Scientist: The target is Bgt-55084, from Blumeria.

Target sequence: MKFFCLTFISTFFGLLASVHASRYYQCQSGRLILFIDIMTRAQEIYRKVKDIDTNTQPGRNTVDGITISGSVGSGDLSYTGPFVPSFQTSNTYSIYINGITTDMYLSETTGSSTQDCTMGPPESHPPSNRVSDWTSLGG

Starting minibinder sequence: SAEEALQALKRGHAKAKNPELKKKIKIAAELQEKYVNGKITPEEVEELLKTLEEILEILKKKGGGYTKEEAEVIFWSRMFMKVYEELQ

Colleague: All the structures and outcomes we discuss are computed predictions, not measurements.

Scientist: The first round swaps Y to W at binder position 66 and F to I at 75. Y66 grazes target V72 and G73, and F75 rests against target Y46. What happens?

Colleague: The design ranks far worse than the start, with no reliable placement on the target. Losing the ring against Y46 may matter, but either swap could be responsible.

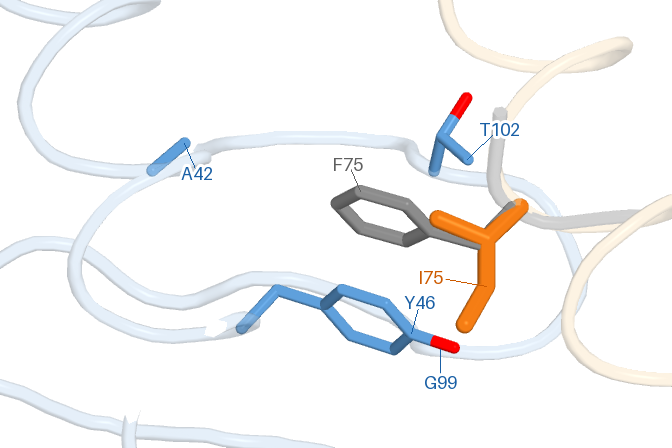
F to I at position 75, with the old side chain gray, the new one orange, and target A42, Y46, G99 and T102 blue. The close-ups each come from a single predicted structure, whose polar contacts are dashed; only those that persist from model to model count as bonds in the text.

Scientist: What about E to L at position 72 with R to S at 78, both in helix 4? E72 brushes target Y46, while R78 hydrogen-bonds to target I100's backbone and lies against T101 and T102.

Colleague: Predicted binding is much weaker, and no convincing complex forms. Serine is probably too short to reach that target loop, though the swaps aren't separated.

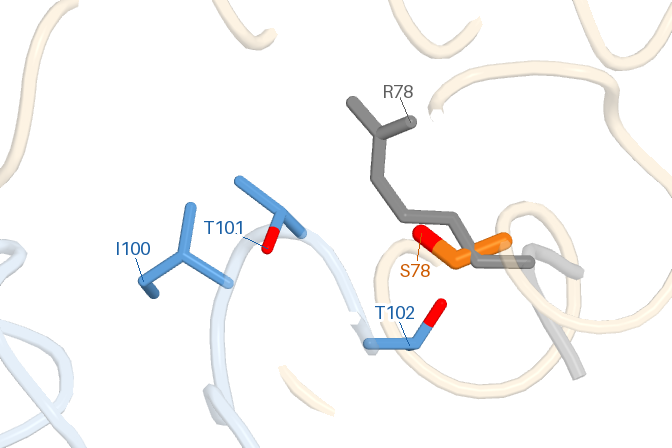
R to S at position 78, beside target I100, T101 and T102.

Scientist: And E to Q at position 4 alone? In helix 1, E4 forms a salt bridge with target R47.

Colleague: That ranks far worse, leaving the binder's placement uncertain. Glutamine has a similar shape but no charge, which suggests the attraction to R47 matters.

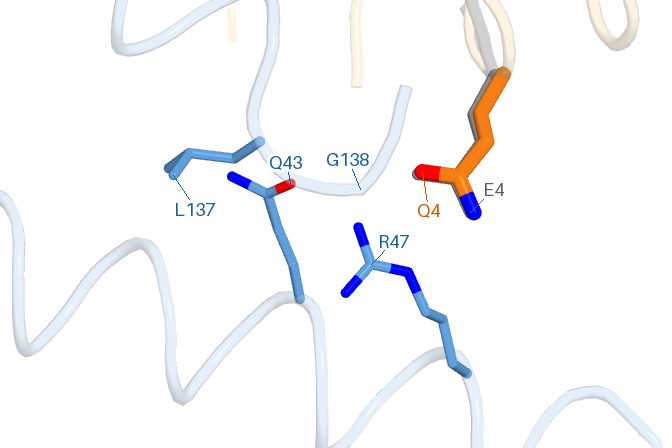
E to Q at position 4, near target Q43 and R47.

Scientist: Next is F to I at position 75 with E to I at 86. They lie against target Y46 and F35 respectively.

Colleague: The pair is predicted to be very harmful, and the model cannot place the binder reliably. Isoleucine at 75 is shared with the first round, which casts suspicion on it without isolating it.

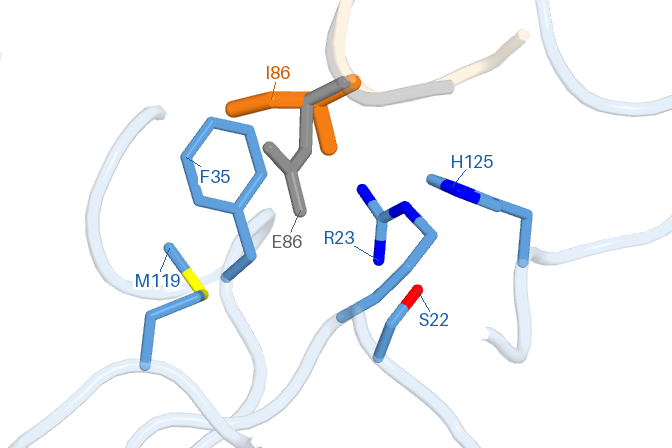
E to I at position 86, near target S22, R23 and F35.

Scientist: Suppose we swap E to R at position 4 and F to S at 75, which meet target R47 and Y46 respectively?

Colleague: Binding is less likely, by the model. The binder sits differently, and neither new residue keeps a consistent contact. Arginine may repel R47, and serine offers Y46 little surface.

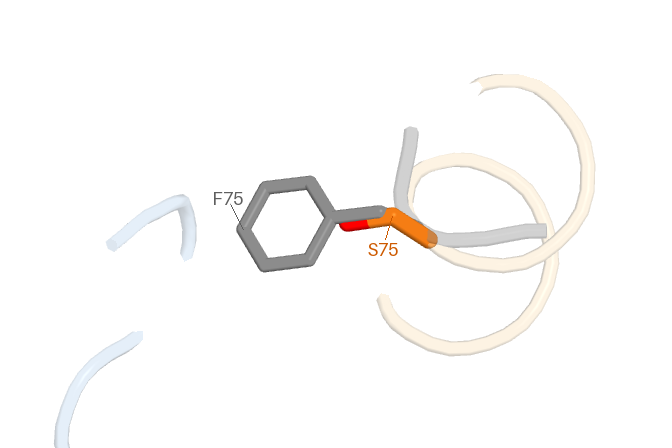
F to S at position 75, with no target residue close enough to be drawn.

Scientist: How does E to I at position 72 fare by itself? The glutamate only skims target Y46.

Colleague: It ranks far worse, with no dependable complex. Such a faint contact doesn't explain so large a loss.

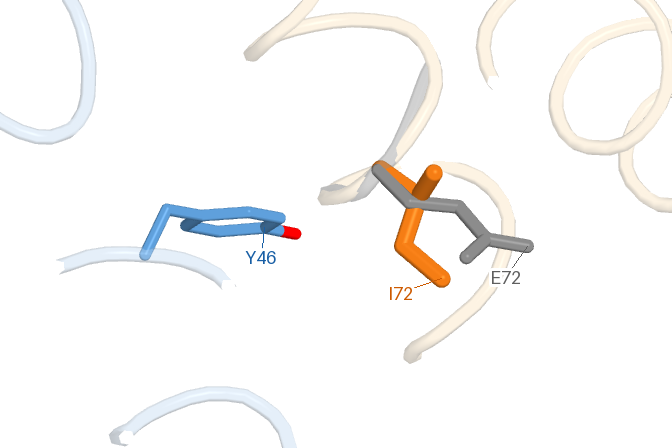
E to I at position 72, beside target Y46.

Scientist: Now take E to H at position 4, E to W at 86 and L to T at 87. E4 pairs with target R47, E86 meets target F35, and L87 has no regular partner.

Colleague: Predicted binding is weaker, so the start remains the running best. H4 still touches R47, without the salt bridge, and W86 spreads over target S22, R23, F35 and I36. The binder shifts, bringing its E46, L49 and E53 to target R130, while its S1 loses a backbone hydrogen bond to target Q43. The added contacts may not make up for the lost polar ones.

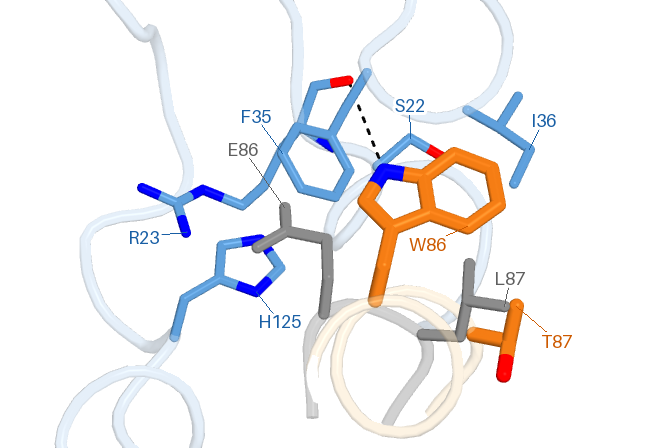
E to W at position 86 and L to T at 87, near target S22, R23, F35 and I36.

Scientist: What does V to F at position 83 do? That helix 4 valine sits against target M39 and W134.

Colleague: It ranks better and becomes the running best. With a shift in the binder's position, F83 keeps both partners and reaches target I36. The larger side chain plausibly covers more of this hydrophobic patch.

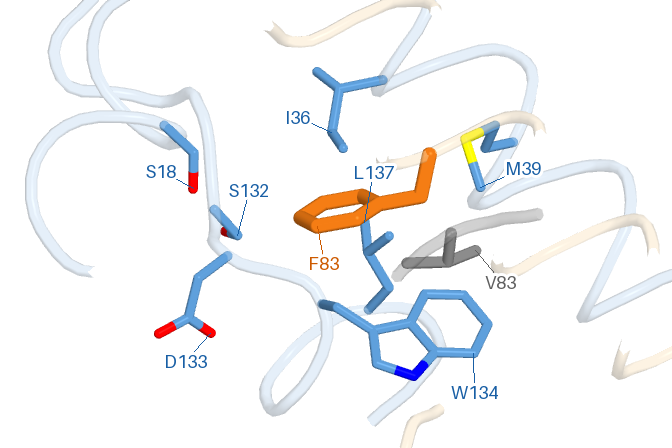
V to F at position 83, among target I36, M39 and W134.

Scientist: On that design, consider K to Q at position 68 and W to I at 76. K68 just reaches target D51, and W76 contacts target Q43, Y46 and W134.

Colleague: By the model, this one is far less likely to bind, and its placement is unreliable. Isoleucine probably cannot replace tryptophan's broad face, though losing the lysine's charge could contribute.

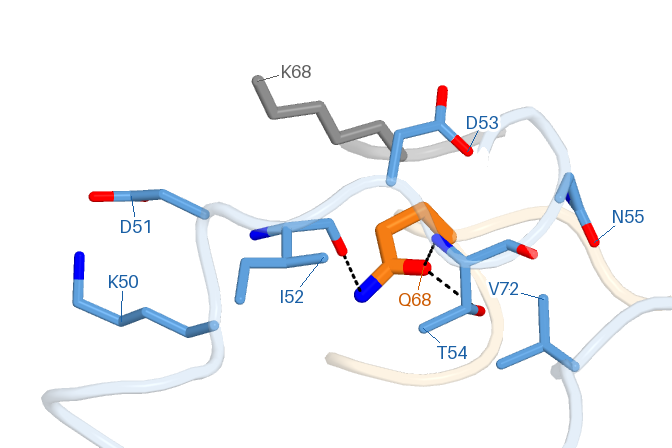
K to Q at position 68, near target K50 and D51.

Scientist: And M to F at position 79, where the methionine nestles against target M39 and Q43?

Colleague: The swap is predicted to be very harmful, with no credible docking. A rigid ring may not fit where a flexible chain does.

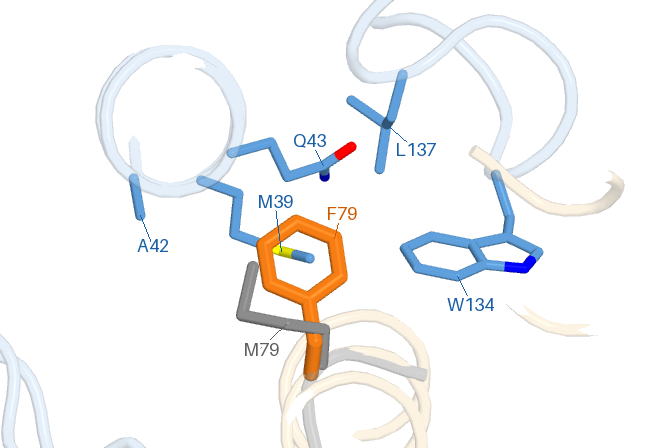
M to F at position 79, beside target M39, A42 and Q43.

Scientist: The next round combines E to D at position 4, A to R at 71 and F back to V at 83. E4 pairs with target R47, A71 touches target V72, and F83 covers target I36, M39 and W134.

Colleague: Predicted binding is much stronger, and all three swaps enter the running best. D4 keeps the salt bridge, R71 stays against V72, and V83 meets I36 and M39. The binder shifts, so its K60 reaches target W134 and its E72 pairs with target K50, though close to the like-charged D51. Binder G65 loses a backbone hydrogen bond to target G73, and binder K82 leaves target T102 and M104. The new seating may explain the gain, but no single swap can take the credit.

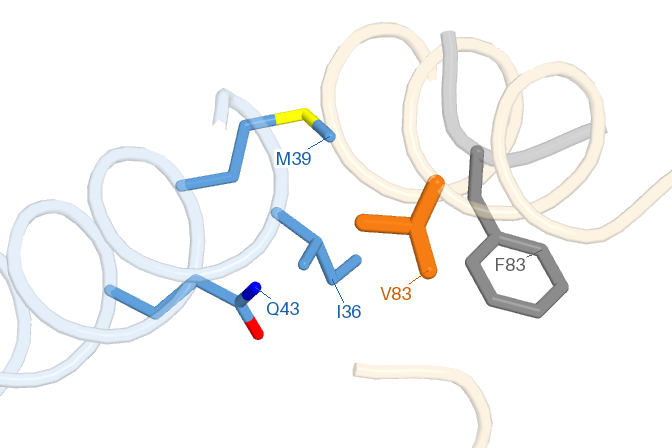
F to V at position 83, near target I36, M39 and Q43.

Scientist: What about G to Y at position 64, G to Q at 65 and W to T at 76? The loop glycines have no lasting contacts, while W76 lies across target Q43, Y46 and R47.

Colleague: Together they rank far worse. Y64 meets target G75 and Q65 grazes target G73, but T76 retains only Y46. Losing the large ring is again a plausible cause, although replacing glycines could also strain the loop.

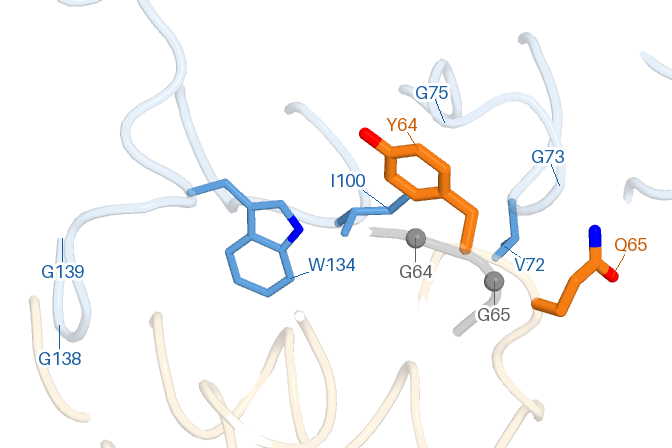
G to Y at position 64 and G to Q at 65, near target V72, G73 and G75.

Scientist: Then take I to A at position 25, Q to M at 32 and V to A at 83. The first two, in helix 2, don't engage the target, and V83 touches target I36 and M39.

Colleague: These are predicted to be harmless, and the running best stays. A83 only brushes M39, binder M79 loses target M104, and binder E86 gains target F35. Bulk at 83 seems dispensable in this design, even though phenylalanine helps the starting one.

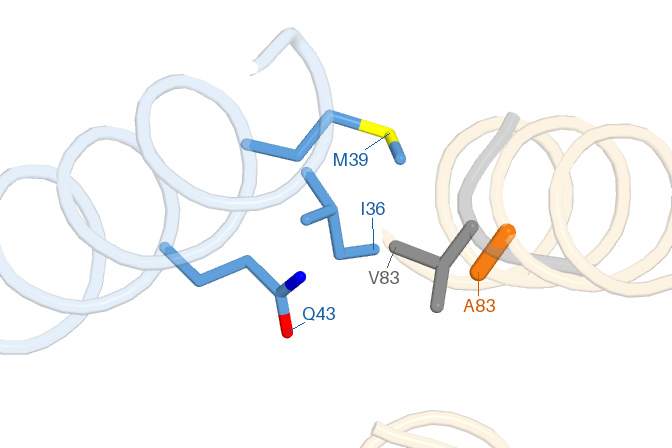
V to A at position 83, beside target I36, M39 and Q43.

Scientist: How about K to E at position 39 and E to D at 85? K39 is in a loop with no target partner, and E85 hydrogen-bonds to target S128.

Colleague: The ranking is about the same, so neither is kept. D85 still bonds to S128, through that residue's backbone, so the shorter acid appears sufficient.

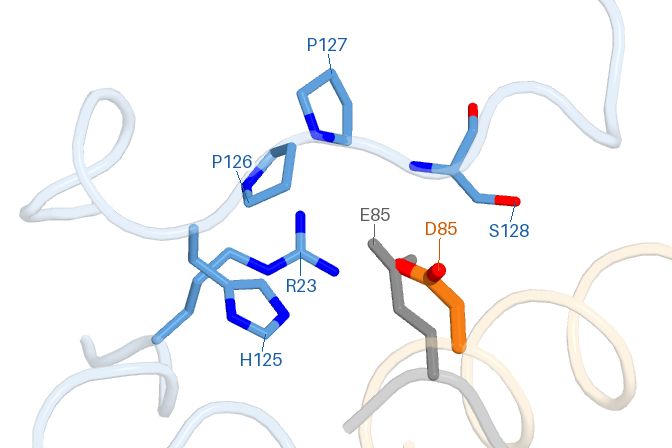
E to D at position 85, near target P127 and S128.

Scientist: What happens with R to F at position 78? Here the arginine hydrogen-bonds to target T102 and the backbone of T101, touches W134 and forms a salt bridge with D103.

Colleague: Predicted binding is far weaker. The binder adopts another orientation, with F78 against target I97, G99, T102 and M104. A nonpolar ring cannot supply arginine's hydrogen bonds or charge, which likely accounts for the loss.

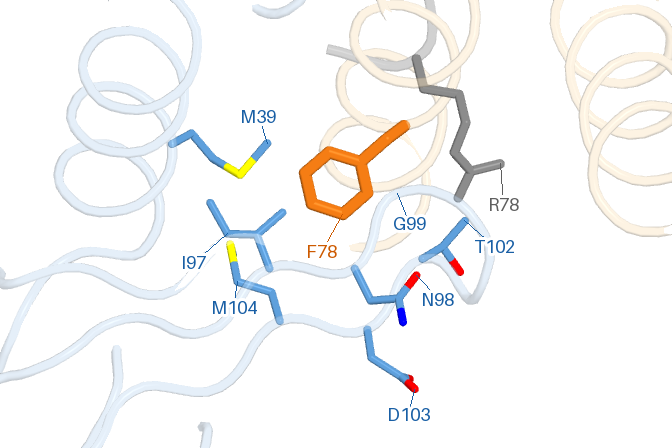
R to F at position 78, among target I97, G99, T102 and M104.

Scientist: And A to T at position 5 with K to E at 60? A5 has no regular contact, and K60, in helix 3, leans on target W134.

Colleague: The pair is predicted to be helpful and joins the running best. Neither new residue holds a target contact. The binder shifts, its I74 leaves W134, and its R78 hydrogen-bonds to the backbone of target I100 instead of T101. The contacts don't clearly explain the improvement.

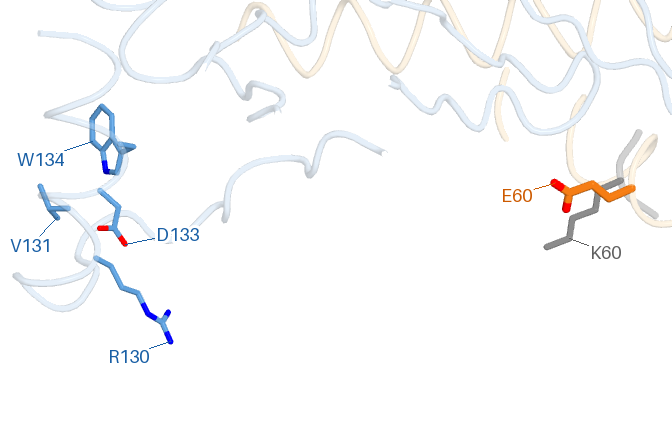
K to E at position 60, near target R130, D133 and W134.

Scientist: Consider F to I at position 75, R to V at 78 and E to I at 86. On the target, F75 now meets Y46, I97, G99 and T102, and R78 holds I100 through T102. E86 forms a salt bridge and a hydrogen bond with target R23 and touches F35 and M39.

Colleague: That ranks far worse, with no trustworthy complex. Short, branched side chains probably cannot replace the ring and the polar links, though the blame can't be divided.

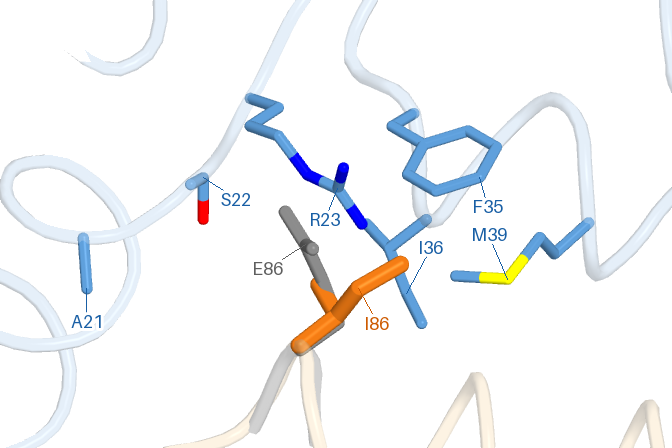
E to I at position 86, near target R23, F35 and M39.

Scientist: What of L to I at position 87, which grazes target I36?

Colleague: Predicted binding is essentially unchanged, and leucine stays. Isoleucine makes the same light contact, as suits a peripheral position.

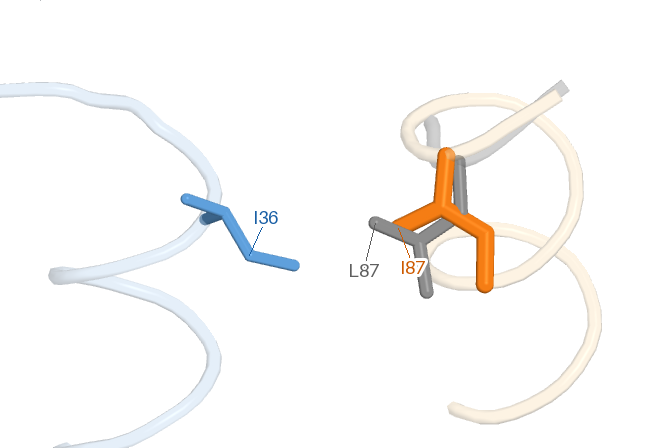
L to I at position 87, beside target I36.

Scientist: And K to R at position 68? The lysine now rests against target D51 in a salt bridge.

Colleague: It ranks about level and isn't carried forward. Arginine preserves the bridge, so either positive side chain seems to serve.

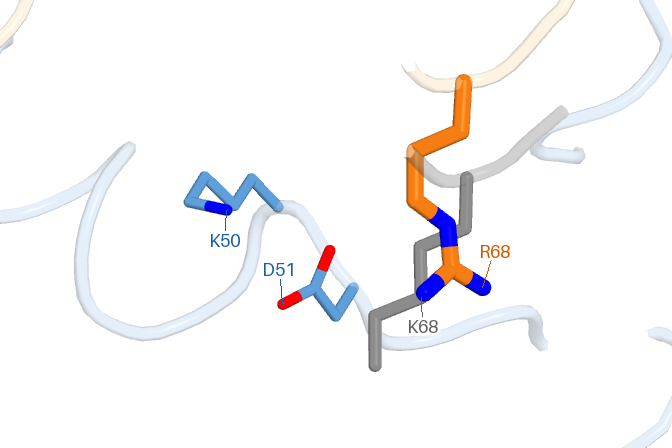
K to R at position 68, near target K50 and D51.

Scientist: Which design is best overall?

Colleague: The one carrying E to D at position 4, A to T at 5, K to E at 60 and A to R at 71. It ranks far better than the start, and its interface is predicted with confidence.

Final sequence: SAEDTLQALKRGHAKAKNPELKKKIKIAAELQEKYVNGKITPEEVEELLKTLEEILEILEKKGGGYTKEEREVIFWSRMFMKVYEELQ

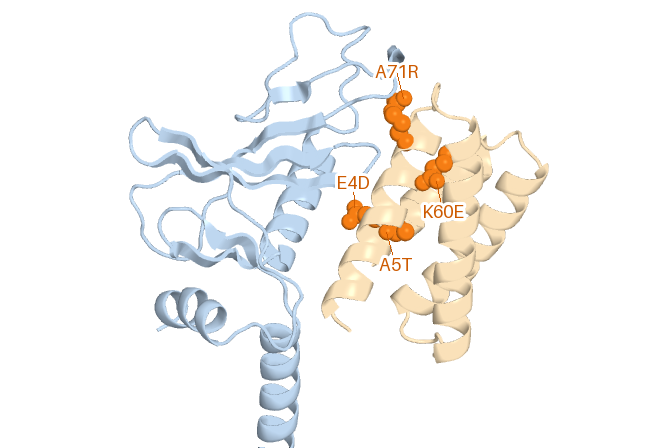
The final complex, with the target pale blue, the binder pale orange, and side chains that differ from the start as orange spheres.

Scientist: So what does this target want from a binder?

Colleague: The predictions favor an interface carried by helix 4, with a hydrophobic center: aromatic F75 and W76 around target Y46, and flexible M79 against target M39. Position 83 is more forgiving. Beside that center, they favor R78 for hydrogen bonding to the target's I100 to T102 stretch.

Around the edge, they favor complementary charges: an acid at 4 for target R47, lysine or arginine at 68 for target D51, E72 for target K50, and E86 for target R23, although 86 is never changed alone.

Single swaps argue against neutralizing position 4, putting isoleucine at 72, or placing phenylalanine at 78 or 79. Combined swaps also suggest avoiding smaller, nonaromatic residues at 75 and 76.